Interviewer: The target is an OmpH family outer membrane protein from Flavobacteriia.

Target sequence: MKRIQRLLTVVAFMLAAAPAFAQLNVGYCNTDSIIVKMPEYQTAMAQLEALSAQYRQEIQDLRAEITSKIQNAQANRSTWTQLRLQKEAEEIQTMQNSLEAYQQEAQQDLMTQERALLEPVVEKLQDAVNSVGTENGYDYILDSSVSRGVVIFRKDSHDISQKVLAKLGLI

Starting nanobody: QVQLQESGGGLVQAGGSLRLSCAASGSISNIYRMGWYRQAPGKQREFVAISLSGKLYYAGSVKGRFTISRDNAKNTVYLQMNSLEPEDTAVYYCNVVVEAVPYWGQGTQVTVSA

In silico complex, binder last:
């Protein structure tokens, strides 16, 4: 009787001491797939393309001007004095240096504008992800976009991308 | 939205000077890209002068004769044009870029007579 009661007490204590399994509720979404569907992203990209096209045309015009000056100097090699040819070569070099500087400034401006235009879009996406997370009791939401390289394996049932799209009003 | 209003165009004799003005409808103090462009009859629009991040760039045909500047208190962009030549005859356009959006004026006619 005492052995059976001690065994039942130990078994009951072992059952009562079973660890409580806390489950993390983890979701994922492909932010790269979502952001390109946002109208704000599409507008930002169209604005950046228009500015980029303007820079490309200006750079093309500067190059054409330099080429024309070189060709004109070559055509007048036997007609112009050495002093004039030297002055023309110096001017061409100055134009080439200015073009290089302009190309660098244009590229830097496009990077700056892209960052500035996309910052509010990324913030809106983050806010939507945060809302989905809190409303559905997620502990973590992972970015499953290939560019992140963080999520190598996932269950389809943990994809919250449709909930984020719905929160953004895109479905 | 920025509206641009150009003024200061007209008829001038070769060797003369003009100052073009471009009044903006809002503050230009944070604008780091602005410029002047021109289009002669039968030609494509070409840049004349550009200010980008405080650095100045000019078309070779106008360098040393034209100067771009601005007055932030007046929200105005300027193009000072000296030693004008008949080849400078064109419609001149002001451009600013605000938050990656280019805004254009309607243009002002400059005519340089021989």
């Amino acid at each position: 009787m005492k052995r059976i009661q001690r065994l039942l007490t130990v078994v009951a204590f072992m059952l009562a001491a079973a660890p409580a399994f806390a489950q993390l509720n983890v979701g994922y979404c492909n932010t790269d797939s979502i952001i390109v569907k946002m109208p704000e992203y599409q507008t930002a990209m169209a604005q950046l393309e228009a500015l980029s096209a303007q820079y490309r045309q200006e750079i093309q015009d500067l190059r054409a001007e330099i080429t024309s000056k070189i060709q004109n100097a070559q055509a007048n090699r036997s007609t112009w004095t050495q002093l004039r040819l030297q002055k023309e070569a110096e001017e061409i070099q100055t134009m080439q240096n200015s073009l290089e500087a302009y190309q660098q400034e244009a590229q830097q401006d496009l990077m700056t504008q892209e960052r500035a235009l996309l910052e509010p879009v990324v913030e809106k996406l983050q806010d939507a992800v945060n809302s989905v997370g809190t409303e559905n009791g997620y502990d973590y939401i992972l970015d499953s976009s290939v560019s992140r390289g963080v999520v190598i394996f996932r269950k389809d049932s943990h994809d919250i991308s449709q909930k984020v799209l719905a929160k953004l009003g895109l479905i | 939205q920025v509206q641009l209003q150009e003024s200061g165009g007209g008829l001038v004799q070769a060797g003369g000077s003009l100052r073009l003005s471009c009044a903006a409808s809002g503050s230009i103090s944070n604008i780091y890209r602005m410029g002047w462009y021109r289009q002669a009859p039968g030609k494509q629009r070409e840049f004349v002068a550009i200010s980008l991040s405080g650095k100045l760039y000019y078309a070779g045909s106008v360098k040393g004769r034209f100067t771009i500047s601005r007055d932030n208190a007046k929200n105005t962009v300027y193009l000072q044009m000296n030693s004008l030549e008949p080849e400078d005859t064109a419609v001149y356009y002001c451009n600013v870029v605000v938050e990656a959006v280019p805004y254009w004026g309607q243009g002002t006619q400059v005519t340089v007579s021989a």

Designer: All structures and outcomes here are computed predictions, untested by experiment.

Interviewer: Numbering each chain sequentially, what comes of the nanobody's glutamate 99 to lysine and alanine 100 to glycine, in CDR3?

Designer: That design ranks higher and becomes the baseline. Gly100 keeps the backbone hydrogen bond to the target's Gln113 but loses alanine's packing there and on Leu117. Lys99 only grazes the target. Its charge may suit this acidic surface, though neither mutation is isolated.

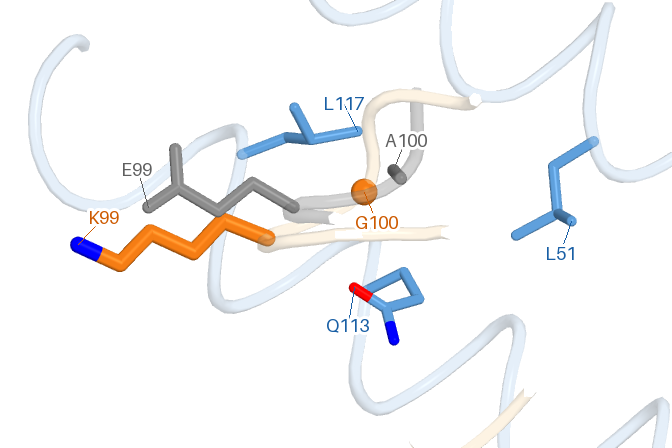
Glutamate 99 to lysine and alanine 100 to glycine near Gln113 and Leu117, with old side chains gray, new ones orange and target residues blue. In every panel, a dashed line is a polar contact in that particular model; the text counts only contacts that most of the models share.

Interviewer: And arginine 33 to valine, in CDR1?

Designer: It ranks far lower, with no reliable binding pose. Arg33 packs on the target's Tyr55, forms a salt bridge with Glu58 and hydrogen-bonds to Tyr102. Valine presumably lacks the reach and charge to replace it.

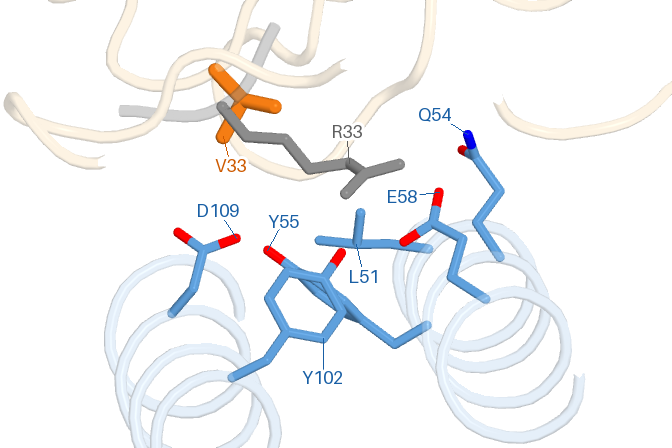
Arginine 33 to valine, overlaid on the baseline pose near target Tyr55, Glu58 and Tyr102.

Interviewer: What about lysine 99 to tryptophan with valine 101 to isoleucine?

Designer: The pair is far inferior by the score, and its placement is uncertain. Lys99 only skims the target, while Val101 packs on its Gln47. Tryptophan's bulk or the lost charge could be responsible, but isoleucine cannot be cleared.

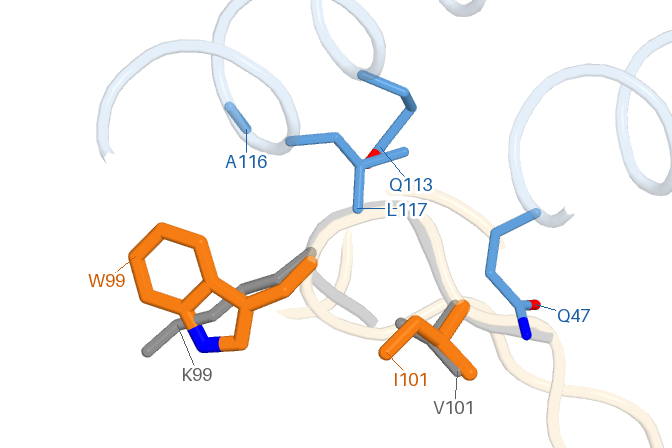
Lysine 99 to tryptophan and valine 101 to isoleucine near target Gln47, Gln113 and Leu117.

Interviewer: In CDR2, leucine 52 to phenylalanine and tyrosine 57 to arginine?

Designer: Together they rank far lower, without a convincing pose. Leu52 nestles among the target's Tyr55, Tyr102, Glu105 and Asp109, and Tyr57 also leans on Tyr102. A rigid ring may crowd the first site, or arginine may pack poorly at the second.

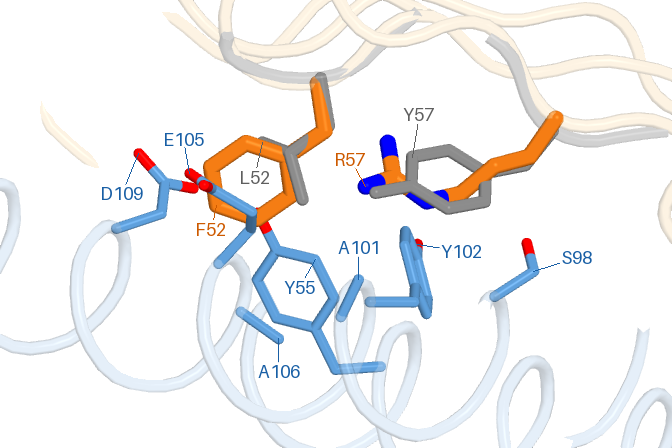
Leucine 52 to phenylalanine and tyrosine 57 to arginine, overlaid on the baseline pose near target Tyr55 and Tyr102.

Interviewer: How does leucine 52 to histidine fare with asparagine 95 to histidine?

Designer: It ranks far lower, and the model cannot place it confidently. Histidine puts a polar ring where leucine packs against the target's tyrosines. In CDR3, replacing Asn95 also risks its hydrogen bond to target Gln54. Either could matter.

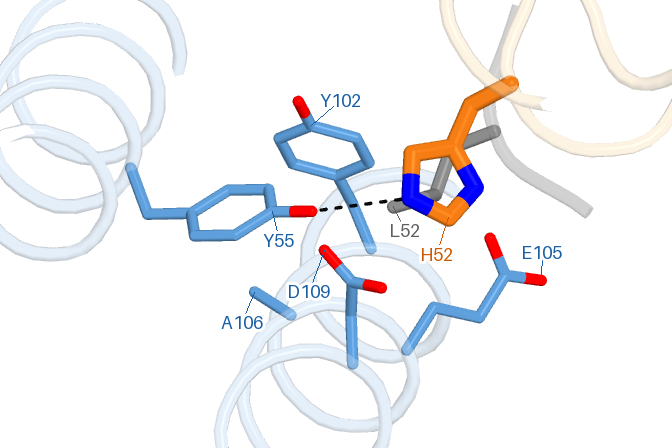
Leucine 52 to histidine near target Tyr55, Tyr102 and Glu105.

Interviewer: Tyrosine 57 to phenylalanine, plus valine 101 to phenylalanine?

Designer: The ranking is about level, so the baseline stays. Phe57 keeps the target's Tyr102 and adds Ala101, suggesting the hydroxyl is dispensable. Phe101 keeps target Gln47 and reaches Leu117. The extra packing brings no evident advantage.

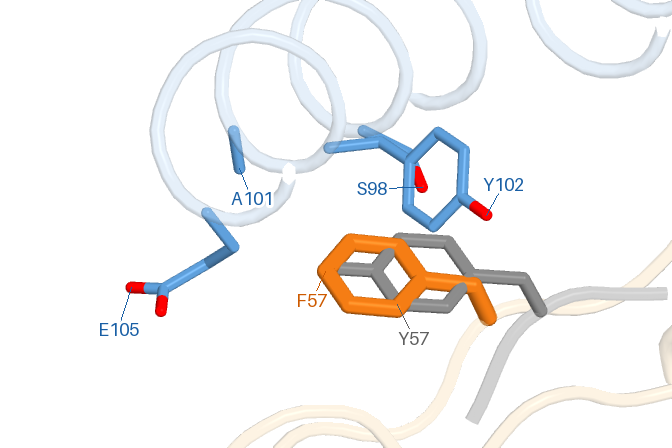
Tyrosine 57 to phenylalanine near target Ala101 and Tyr102.

Interviewer: Suppose tyrosine 57 to phenylalanine comes with lysine 55 to alanine.

Designer: That ranks far lower, with no dependable pose. Since Phe57 was just tolerated, suspicion falls on Ala55, which cannot make lysine's salt bridge to the target's Glu105 and removes a positive charge beside it.

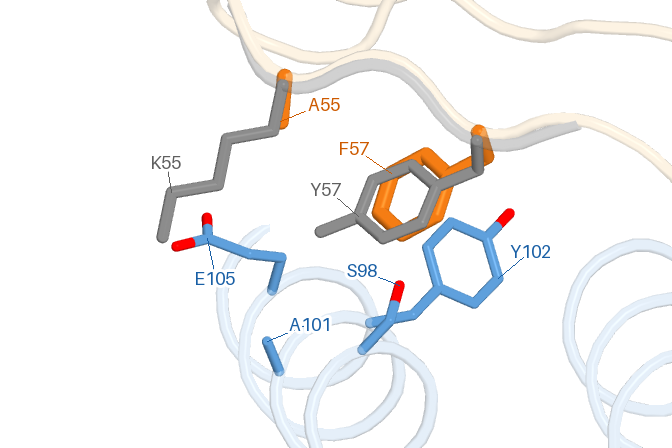
Lysine 55 to alanine and tyrosine 57 to phenylalanine, overlaid on the baseline pose near target Tyr102 and Glu105.

Interviewer: What happens with serine 53 to glutamate and lysine 99 to arginine?

Designer: The result is inferior by the score. Ser53, in CDR2, hydrogen-bonds to the target's Glu105; glutamate loses that bond and may be repelled. Arg99 additionally brushes target Ala116 and Glu119, but makes no firm contact.

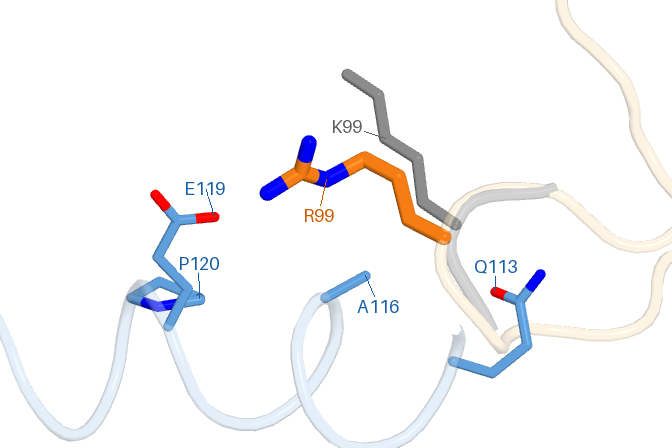
Lysine 99 to arginine near target Gln113, Ala116 and Glu119.

Interviewer: And glycine 100 to threonine alone?

Designer: Far lower in rank, and the pose becomes uncertain. This position bonds to the target's Gln113 through its backbone. Alanine managed that too, so threonine's branched side chain may crowd the contact or distort the loop.

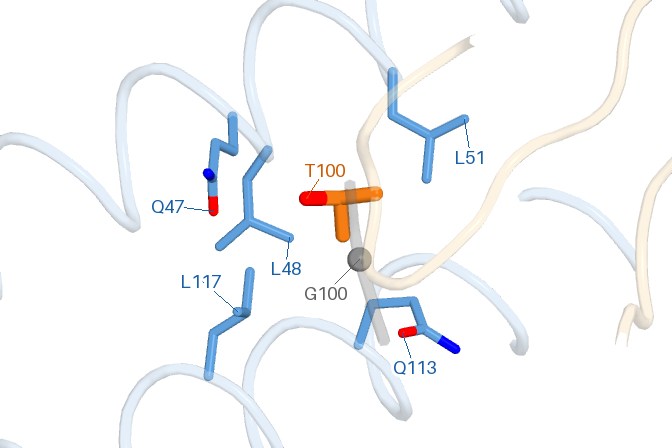
Glycine 100 to threonine near target Leu51, Gln113 and Leu117.

Interviewer: Serine 53 to glycine with tyrosine 58 to arginine, both in CDR2?

Designer: They rank about even with the baseline, which stands. Gly53 loses the hydrogen bond to target Glu105, and position 58 just grazes target Leu62 either way. The nanobody's Tyr32 gains a bond to Glu105 and packing on Asp109, perhaps offsetting the loss of Lys55's salt bridge and Val101's packing. That salt bridge is apparently not indispensable.

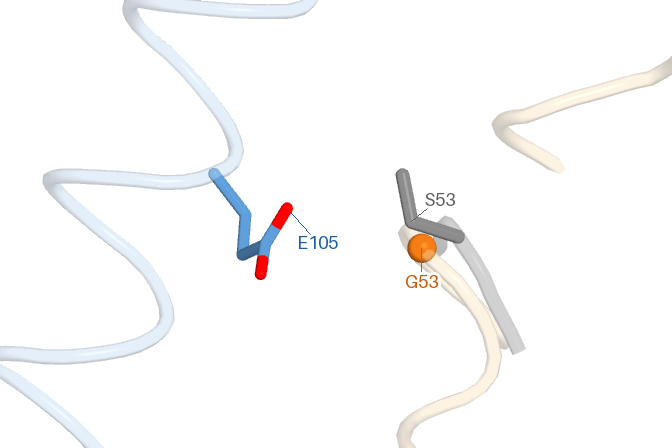
Serine 53 to glycine beside target Glu105.

Interviewer: What of isoleucine 50 to valine and leucine 52 to isoleucine?

Designer: This design ranks lower. In CDR2, the shorter Val50 loses the target's Glu58, and Ile52 loses Asp109, though both still touch Tyr102. Arg33 gains a hydrogen bond to target Tyr55, seemingly too little to compensate. Shape appears to count here as well as hydrophobicity.

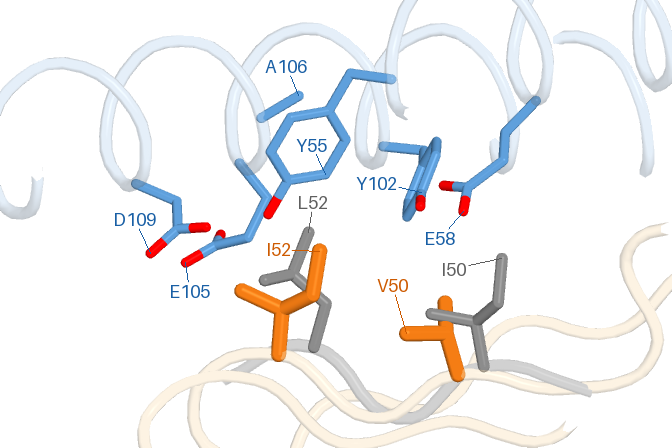
Isoleucine 50 to valine and leucine 52 to isoleucine near target Glu58, Tyr102 and Asp109.

Interviewer: Leucine 52 to glutamate, alongside tyrosine 58 to asparagine?

Designer: By the score it is far inferior, and no trustworthy pose emerges. Glutamate would replace leucine's nonpolar packing with a negative charge beside the target's Glu105 and Asp109. That seems the likelier cause, since Tyr58 hardly contacts the target.

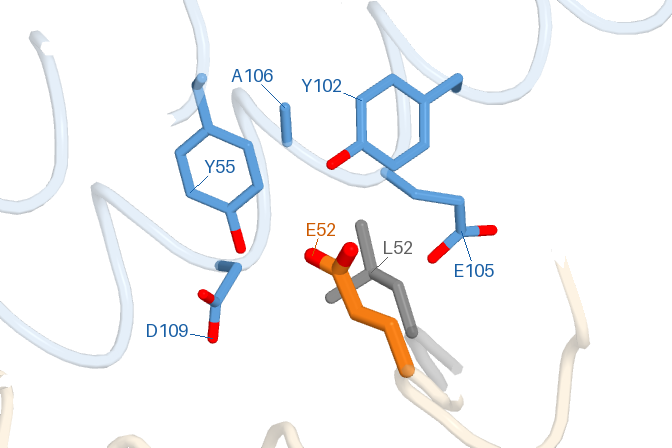
Leucine 52 to glutamate, overlaid on the baseline pose near target Glu105 and Asp109.

Interviewer: How about tyrosine 57 to phenylalanine with alanine 59 to proline?

Designer: It is superior by the score, and both mutations enter the baseline. Phe57 again packs on the target's Ala101 and Tyr102. Pro59 only brushes Leu62 and Glu65, but the nanobody's nearby Ser61 regains a backbone hydrogen bond to Glu65. Proline may steady this end of CDR2, although it is not tested alone.

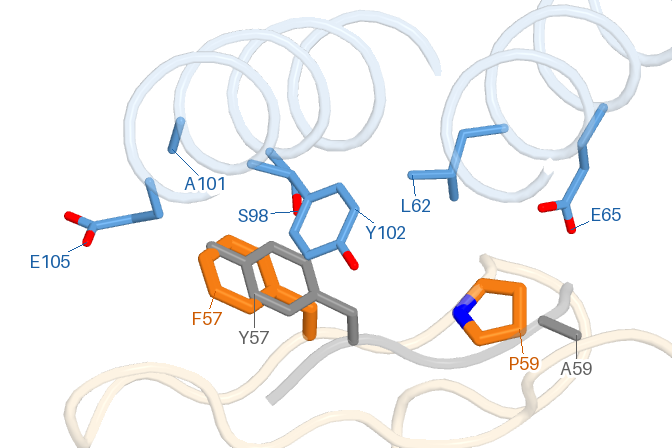
Tyrosine 57 to phenylalanine and alanine 59 to proline near target Glu65, Ala101 and Tyr102.

Interviewer: From there, phenylalanine 57 to leucine?

Designer: Leucine ranks lower. It keeps the target's Tyr102 and picks up Leu62 and Ser98, but gives up Ala101. A flat aromatic ring probably fits this helix surface better.

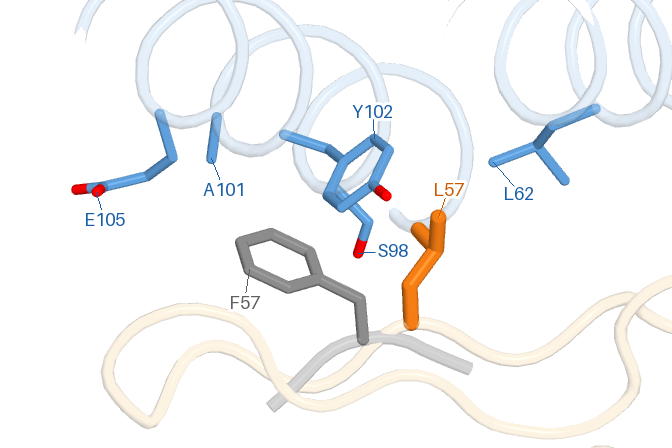
Phenylalanine 57 to leucine near target Leu62, Ser98, Ala101 and Tyr102.

Interviewer: And proline 102 to glutamine, in CDR3?

Designer: Glutamine ranks higher and is carried forward. Proline scarcely reaches the target's Gln54, whereas glutamine hydrogen-bonds to it and packs on Leu51. The nanobody's Asn95 loses its own bond to Gln54, while Val97 gains packing on target Gln113. A longer side chain with a polar tip seems to suit this mixed patch.

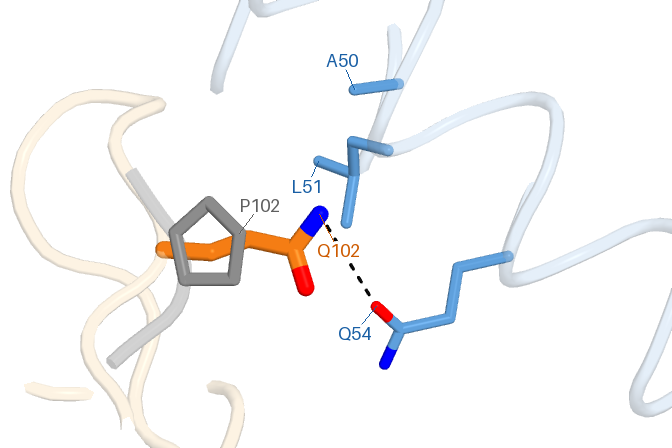
Proline 102 to glutamine near target Leu51 and Gln54.

Interviewer: What does arginine 33 to isoleucine do?

Designer: It ranks far lower, leaving the pose unresolved. Isoleucine, like valine, cannot form the salt bridge to the target's Glu58, and may be too short to copy arginine's packing on Tyr55.

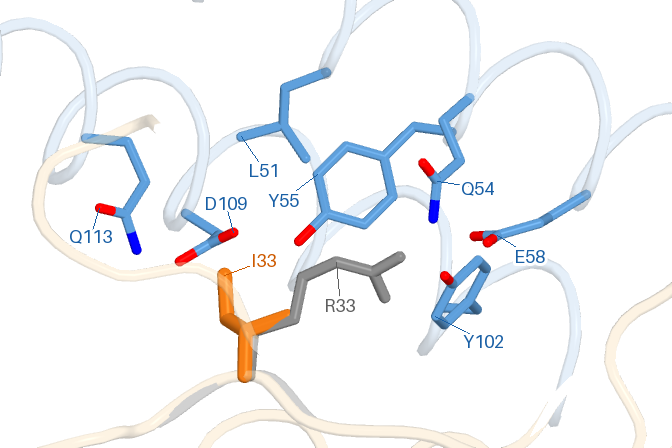
Arginine 33 to isoleucine, overlaid on the baseline pose near target Tyr55 and Glu58.

Interviewer: Proline 59 to aspartate with lysine 99 to methionine?

Designer: That is far inferior by the score, with no credible placement. Both original residues touch the target only lightly, so contacts explain little. Aspartate near target Glu65 might be repelled, and methionine removes a positive charge.

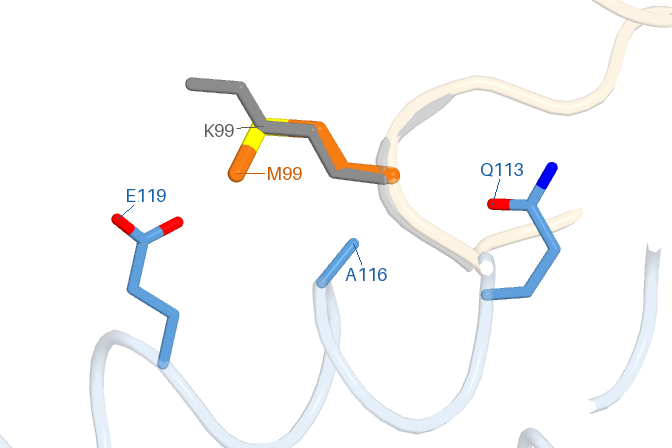
Lysine 99 to methionine, overlaid on the baseline pose near target Gln113, Ala116 and Glu119.

Interviewer: Which design comes out best overall?

Designer: The one combining Phe57, Pro59, Lys99, Gly100 and Gln102. It ranks far higher than the start, with a confidently predicted interface.

Its sequence: QVQLQESGGGLVQAGGSLRLSCAASGSISNIYRMGWYRQAPGKQREFVAISLSGKLFYPGSVKGRFTISRDNAKNTVYLQMNSLEPEDTAVYYCNVVVKGVQYWGQGTQVTVSA

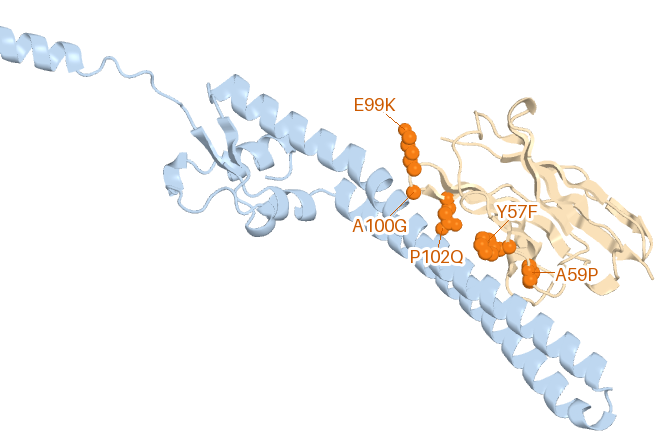
The whole final complex, with the target pale blue, the nanobody pale orange and side chains that differ from the start as orange spheres.

Interviewer: What does this target want from a binder?

Designer: The predictions favor positive charges facing its acidic helices: Arg33 against target Glu58 and, less certainly, Lys55 against Glu105. Around the target's Tyr102, they favor the nonpolar shapes of Ile50 and Leu52 and an aromatic ring at 57. In CDR3, they favor a small residue at 100, bonding through its backbone to target Gln113, and Gln102 reaching target Leu51 and Gln54.

The framework contributes too: Tyr37 hydrogen-bonds to the target's Gln54 and Glu58, Phe47 packs on Glu58 and Leu62, and the Gly60 and Ser61 backbones hold Glu65. Pro59 and Lys99 have support only from paired mutations.

The predictions disfavor short hydrophobic residues at 33, threonine at 100 and leucine at 57. On evidence from pairs, they also argue against replacing Leu52 or adding negative charge along CDR2.